# Stepwise mutation of a minibinder against a ChaN domain protein

The target was a haem-binding uptake Tiki superfamily ChaN domain-containing protein from Betaproteobacteria.

Target sequence: MRKLTRFTSAAAALALASLLSACATQAEKPVSGSKILLLGEVHDNPDGHAQRYADLQKLVVAGWRPAIAMEQFDRENQAELTQAQATCNDADCIISKVGNKRWEWPHYRPVIQLAIDYKLPLLAANLSRADAARVMREGYAAVLDKNIIASYELDQPLPTVVVDGQRAAMESGHCGKMPDNIVPSMVRAQVARDVVMAKIVTENADRGVVLLAGNGHVRRDLGVPVWLPASQQASLQIHGYVETDDSKSGGASIASTASIYDVSHVVKTHTRPDPCLSIQAPKNTN

Starting binder sequence: EVNLDALSPDEAEALALRLLRKWQRAARAFRRLRERVERKGRRDRSDEDDEELRRLRKEVRKYQFEFYAAFWLNFQQDPPKYAEILKLL

Modelled complex:
Amino acid sequence: MRKLTRFTSAAAALALASLLSACATQAEKPVSGSKILLLGEVHDNPDGHAQRYADLQKLVVAGWRPAIAMEQFDRENQAELTQAQATCNDADCIISKVGNKRWEWPHYRPVIQLAIDYKLPLLAANLSRADAARVMREGYAAVLDKNIIASYELDQPLPTVVVDGQRAAMESGHCGKMPDNIVPSMVRAQVARDVVMAKIVTENADRGVVLLAGNGHVRRDLGVPVWLPASQQASLQIHGYVETDDSKSGGASIASTASIYDVSHVVKTHTRPDPCLSIQAPKNTN
Amino acid sequence: EVNLDALSPDEAEALALRLLRKWQRAARAFRRLRERVERKGRRDRSDEDDEELRRLRKEVRKYQFEFYAAFWLNFQQDPPKYAEILKLL
Repeated sequence: MRKLTRFTSAAAALALASLLSACATQAEKPVSGSKILLLGEVHDNPDGHAQRYADLQKLVVAGWRPAIAMEQFDRENQAELTQAQATCNDADCIISKVGNKRWEWPHYRPVIQLAIDYKLPLLAANLSRADAARVMREGYAAVLDKNIIASYELDQPLPTVVVDGQRAAMESGHCGKMPDNIVPSMVRAQVARDVVMAKIVTENADRGVVLLAGNGHVRRDLGVPVWLPASQQASLQIHGYVETDDSKSGGASIASTASIYDVSHVVKTHTRPDPCLSIQAPKNTN
Repeated sequence: EVNLDALSPDEAEALALRLLRKWQRAARAFRRLRERVERKGRRDRSDEDDEELRRLRKEVRKYQFEFYAAFWLNFQQDPPKYAEILKLL
């Protein structure tokens, strides 16, 4: 009688372990057919960074092994980043070797550590600020080689929808209307950043790639997705991490985010000073 | 030429504000001269007036460009820091 009770308890424990293993193997599958994941951010929002990290961590724990492309590293420092990842044991070591003063690095420590722990290549996805300013001043050819310009058709007029959309996005984020004469330079610099990021994504799509960048870079209608080849569009999934609050009628923007992102994550609004209260552009001098 | 990649967010903001003030001063100087030249009428307008107007327009365009380069590039790194509308992008 006592031996049968132990046998039934052991059988129940084995069955429970089998069920738990089956649940674990089914709970967090990588997205089938999705080799490209673009994850947006509000750069200074702690809740957005925490949610995005948790989302990426789930996929990696479930077995996905993408390269991690980050806006926070400039493409000219890729060799230094690769060397730092080969020799560093933690994220702070990488940040001390390759990081610059422009970023709030504590937000990025978890994803950099994830890349170390799972041996996920870190990719420097950004065009530097100095090179973006050179594109503004001198055009694409000052910074991008002829092959990139030709491959992305940057020697042709930009599509009107891209120019108008980038202007609208910039004006909403830059204290209102910008002078007409600066807009082409600003659009050119934004497009150059998106093209550099798109090139990194395209080159790493076969193994799988995640791009971590601002919401404006990942949006389908204006950002990196515009510059990805048609053959990669079926492999693409886009997540926006967006702030909304009740005082702003965030509901009015939810429908427009559905056309921009495949998934829109609502994050807690981060309180910050409004710099537009202290900045007034001079009146038109034309 | 300032190395924008060596600046912290606060340093880039301080640069952008300094450039904004330079742009504002140049714009006021240009508008004041343009108004004075317009009051002279076409007959009394000199080549020196036209050259100074062109010089001030160049200065306005220079500081405007430098301001947007410093502000937009810094702001693009921290877009939600300054404008709530960027939260929806």

Every structure and binding effect described here was predicted by computation, not measured.

## 1. Positions 69 and 72

Mutating A to V at position 69 and W to F at position 72 raised computed binding, and this became the working design. In binder helix 2, V69 kept alanine's contact with target M136 and also reached A133. F72 stayed against target M170 and M186, trading H174, A189 and Q190 for M136. Nearby, binder E66 gained a salt bridge to target R137. A larger aliphatic group beside a smaller ring may have suited this methionine-rich surface, but neither mutation was tested alone.

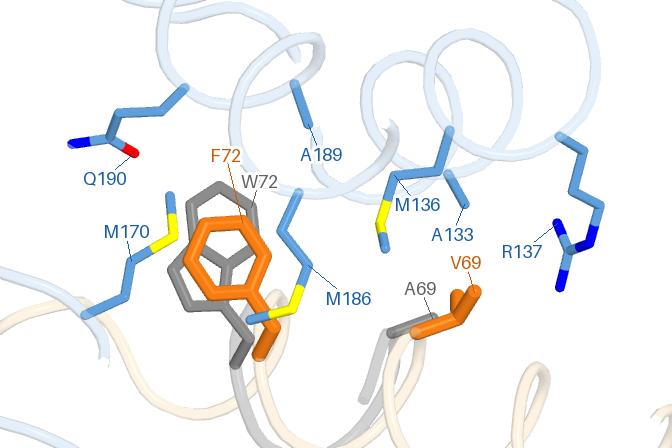
A to V at position 69 and W to F at position 72 near target A133, M136, M170 and M186, with old side chains gray, new ones orange and target residues blue. The close-ups each come from a single predicted structure, whose polar contacts are dashed; the discussion ignores those that don't recur across predictions.

## 2. Positions 82 and 83

With Y to W at position 82 and A to M at position 83, the rank hardly moved, and the pair was set aside. Both original helix 3 residues had grazed target P275. The longer M83 settled against that proline, while W82 found no lasting partner. Binder A6 and E11 lost their bonds to target K101, possibly offsetting the added packing.

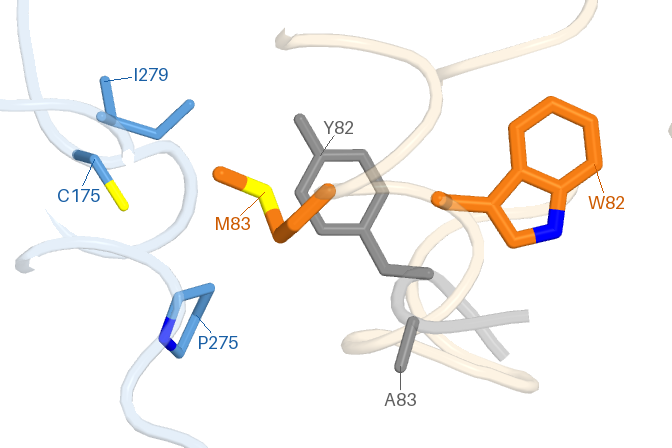
Y to W at position 82 and A to M at position 83 near target C175, P275 and I279, with the old binder overlaid on the new pose.

## 3. Positions 5 and 78

Changing D to L at both positions 5 and 78 was predicted to diminish binding, so both loop aspartates stayed. Binder D5 had sat near the like charges of target D74 and E76, but had also hydrogen-bonded to the backbone of target R129 and A130. Leucine removed repulsion and bonds together, and the bonds may have mattered more. L78 lost a faint contact with target H43, and its share of the decline was unresolved.

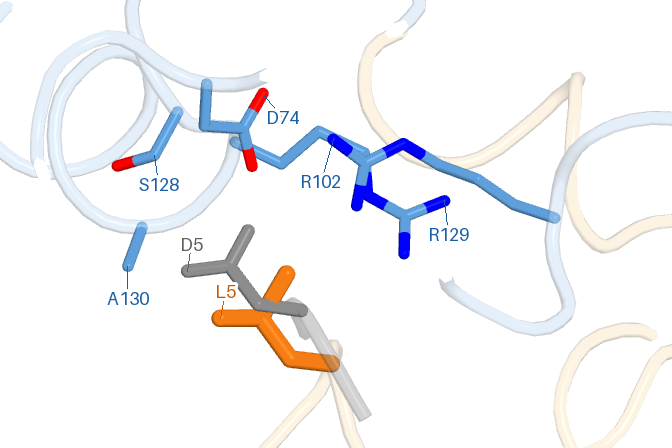
D to L at position 5 near target D74, R129 and A130.

## 4. Positions 83 and 86

A to L at position 83 and L to H at position 86 left computed binding about level, and neither was kept. The pose shifted, with binder residue 83 brushing target I279 instead of P275. Residue 86 had no stable contact before or after, so this part of helix 3 remained loosely engaged.

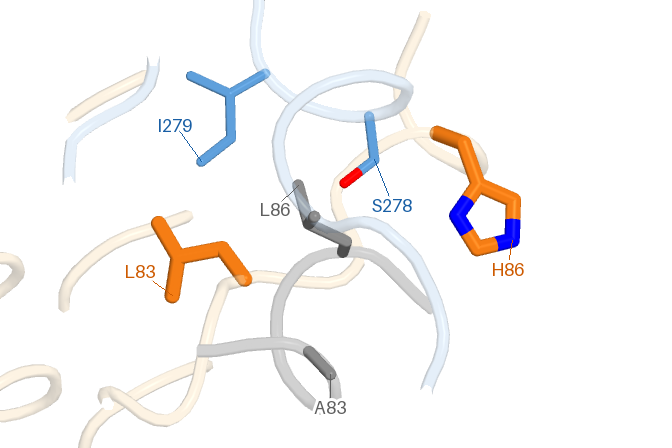
A to L at position 83 and L to H at position 86 near target S278 and I279, with the old binder overlaid on the new pose.

## 5. Position 76

The mutation Q to E at position 76 ranked alongside the working design and was dropped. The loop glutamine had lightly touched target H43, E71, R102 and W103. Glutamate put a negative charge near target E71, and bonds to target K101 disappeared. A new backbone hydrogen bond between binder L89 and target A281 may have partly compensated.

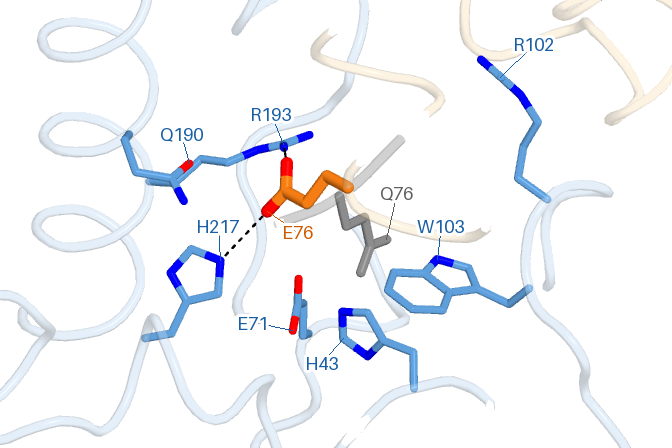
Q to E at position 76 near target H43, E71, R102 and W103.

## 6. Positions 82 and 83

By the model, Y to D at position 82 with A to F at position 83 made binding about equally likely, and the working design stood. In a shifted pose, the F83 ring lay against target C175 and C276, while D82 had no steady partner. Binder F72 lost target M136, suggesting that packing was moved rather than added.

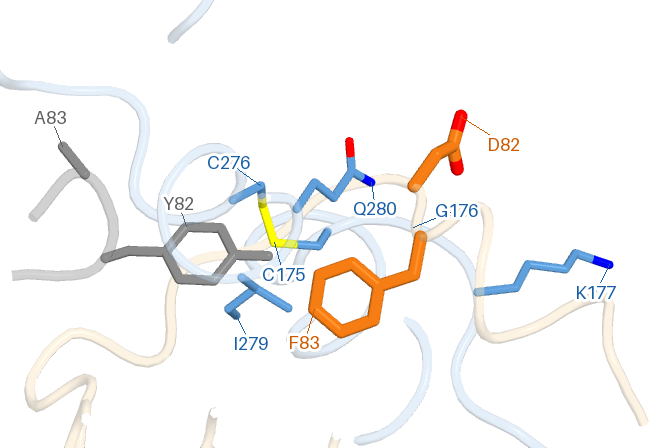
Y to D at position 82 and A to F at position 83 near target C175 and C276, with the old binder overlaid on the new pose.

## 7. Position 71

Computed binding held steady after F to Y at position 71, and phenylalanine was retained. This helix 2 ring still rested on target H174 but no longer on I279. The added hydroxyl found no hydrogen bond to the target and seemed merely tolerated.

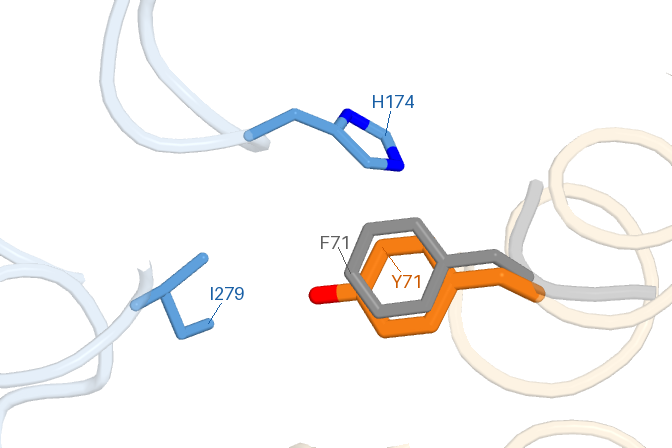
F to Y at position 71 beside target H174 and I279.

## 8. Position 77

Q to N at position 77 made little difference to the rank and was not adopted. As the pose shifted, the shorter loop amide met target H43 and W103, whereas glutamine had lacked a stable contact. Binder E1 gained a salt bridge to target R137, but binder L4, A6 and P9 lost contacts, perhaps an even trade.

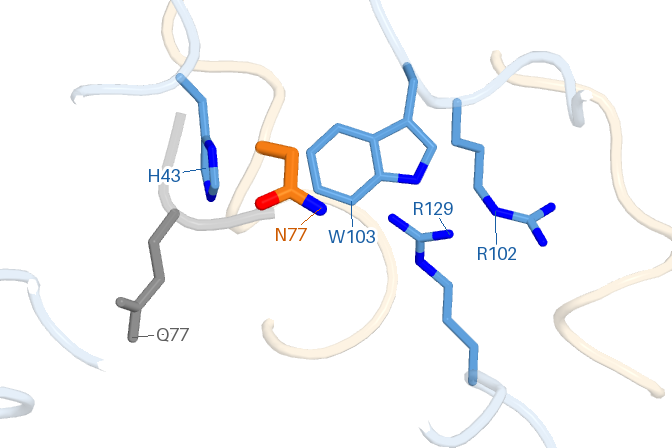
Q to N at position 77 near target H43 and W103, with the old binder overlaid on the new pose.

## 9. Positions 77 and 86

This step combined Q to A at position 77 with L to H at position 86, leaving predicted binding much the same and the working design in place. A77 only skimmed target H174 and Q190, and H86 again found no partner. Neither replaced side chain had been firmly engaged, so there was probably little to lose.

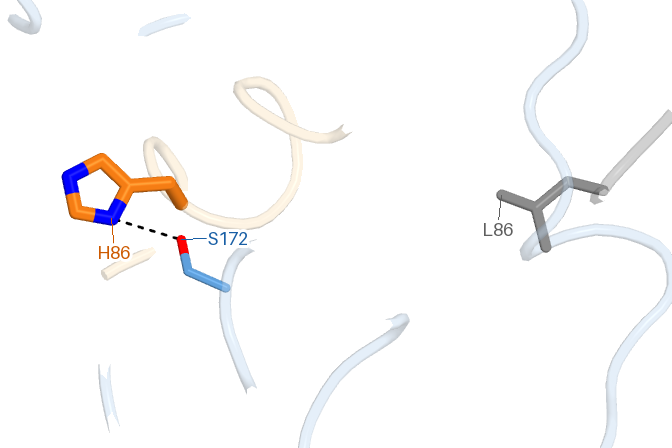
L to H at position 86 near target S172, with the old binder overlaid on the new pose.

## 10. Position 34

R to A at position 34 was predicted to have little effect and was not carried forward. The helix 1 arginine had only grazed target N284, and alanine made no lasting contact. Although the pose shifted, the long charged side chain appeared dispensable.

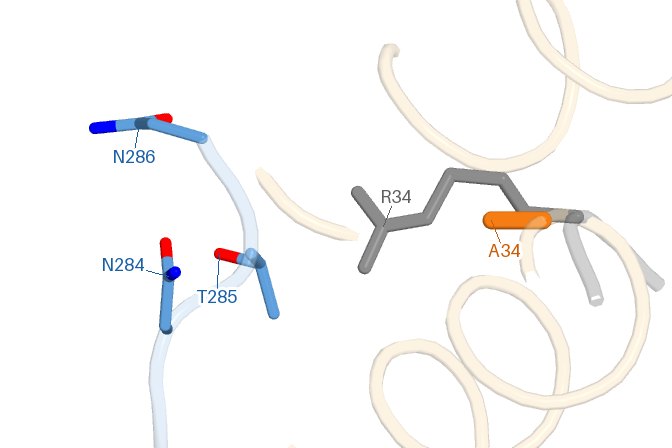
R to A at position 34 near target N284, T285 and N286.

## 11. Position 82

After Y to R at position 82, computed binding went up sharply, giving a new working design. Arginine merely brushed target G173 and H174, as tyrosine had brushed P275, so its own contacts did not explain the gain.

The pose shifted, however. The backbones of binder L4 and L7 gained hydrogen bonds to target R102, and binder D5 bonded to target S128. Meanwhile, the L4 bond to target R129 and the A6 and E11 bonds to target K101 were lost. The benefit may have come from reseating the binder as a whole.

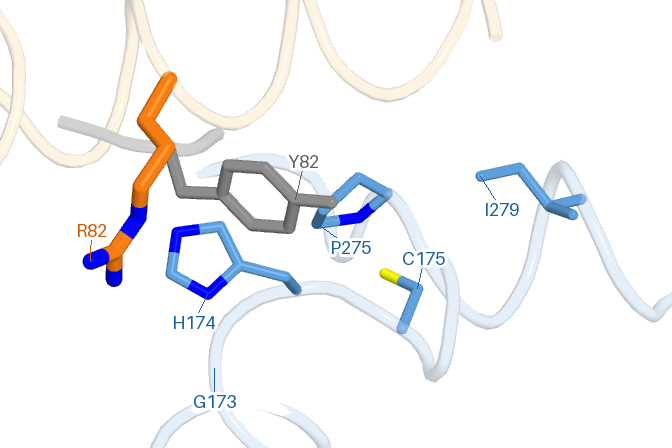
Y to R at position 82 near target G173, H174 and P275.

## 12. Positions 73 and 82

L to W at position 73 with R to Q at position 82 ranked far lower and was discarded. In helix 2, leucine had fitted against target A132, A133 and M136. Tryptophan left A133 and spread onto target R129, A189 and R193, while binder F72 lost target M136 and binder Y68 lost its bond to target K177. Q82 had no stable contact. The bulky ring may have disturbed its neighbors, but removing R82 could also account for the fall.

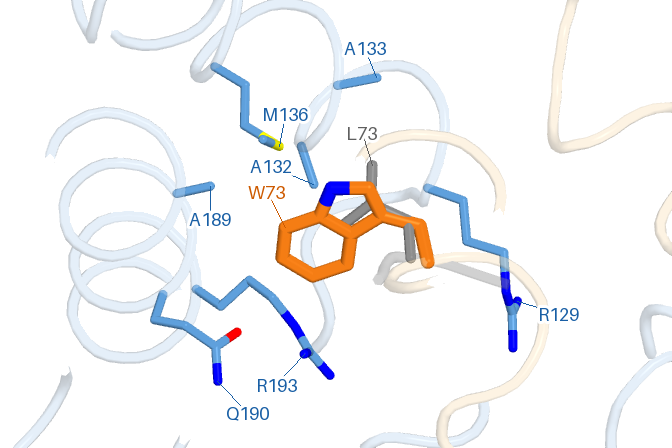
L to W at position 73 among target R129, A132, M136, A189 and R193.

## 13. Positions 61 and 86

By the model, R to V at position 61 and L to F at position 86 made binding much less likely, and both were rejected. Residue 61, in helix 2, had no steady contact in either form. L86, however, lay against target H174 and P275 in the working design, and phenylalanine only grazed I279. The pose shifted, and hydrogen bonds to target S128 and K177 broke. A rigid ring may have fitted poorly there, though an indirect effect of V61 was not excluded.

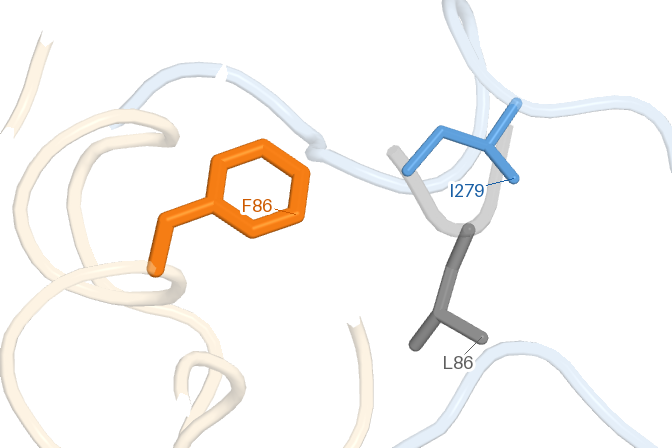
L to F at position 86 near target I279, with the old binder overlaid on the new pose.

## 14. Positions 64 and 79

Computed binding fell steeply with Q to E at position 64 and P to H at position 79, so neither was kept. Binder Q64 had rested on target P179 and hydrogen-bonded to N181. Glutamate, which lacks the amide's donor group, barely reached them. In helix 3, H79 lost proline's packing against target D44. Either loss could have driven the result.

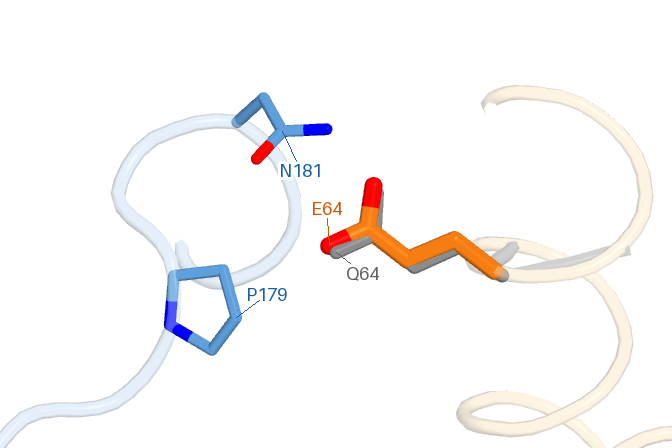
Q to E at position 64 beside target P179 and N181.

## 15. Position 7

L to M at position 7 ranked about the same, and leucine stayed. This loop residue lost its backbone hydrogen bond to target R102 and only touched K101 and R102 lightly, suggesting that the bond was not essential by itself.

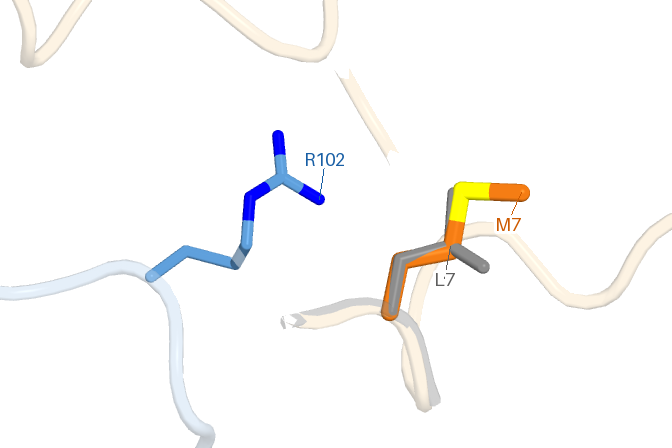
L to M at position 7 beside target R102.

## The resulting design

The best design came from step 11 and ranked far higher than the start, with a confidently predicted interface. It carried A to V at position 69, W to F at position 72 and Y to R at position 82.

Final binder sequence: EVNLDALSPDEAEALALRLLRKWQRAARAFRRLRERVERKGRRDRSDEDDEELRRLRKEVRKYQFEFYVAFFLNFQQDPPKRAEILKLL

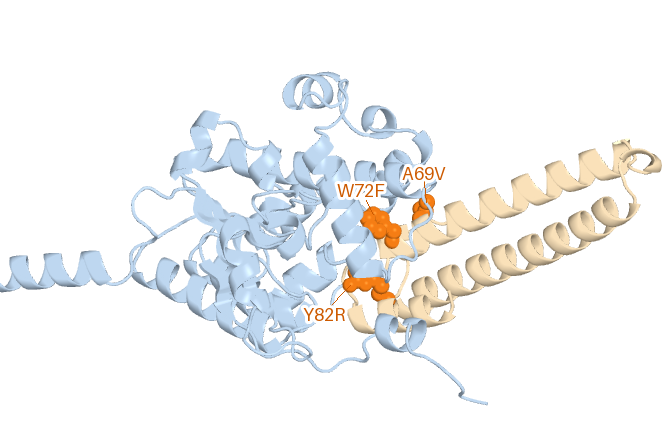
The final complex, with the target pale blue, the binder pale orange and side chains that differ from the start as orange spheres.

## What the predictions favored

The predictions favored a hydrophobic face on helix 2, with binder F65, V69, F72 and L73 gathered around target M136. Polar groups flanked it: the Q64 amide at target N181, the E66 acid at target R137 and the Y68 hydroxyl at the backbone of target K177. Binder position 5 appeared to suit a hydrogen-bond acceptor despite nearby acids. In helix 3, arginine at position 82 was the only gain traced to a single mutation, and its pose set binder P79 against target D44 and binder L86 against target H174 and P275.

Extra bulk at position 83 brought no predicted benefit in the pairs tried. The changes to avoid, each seen only as a pair, were leucines at 5 and 78, W73 with Q82, V61 with F86, and E64 with H79.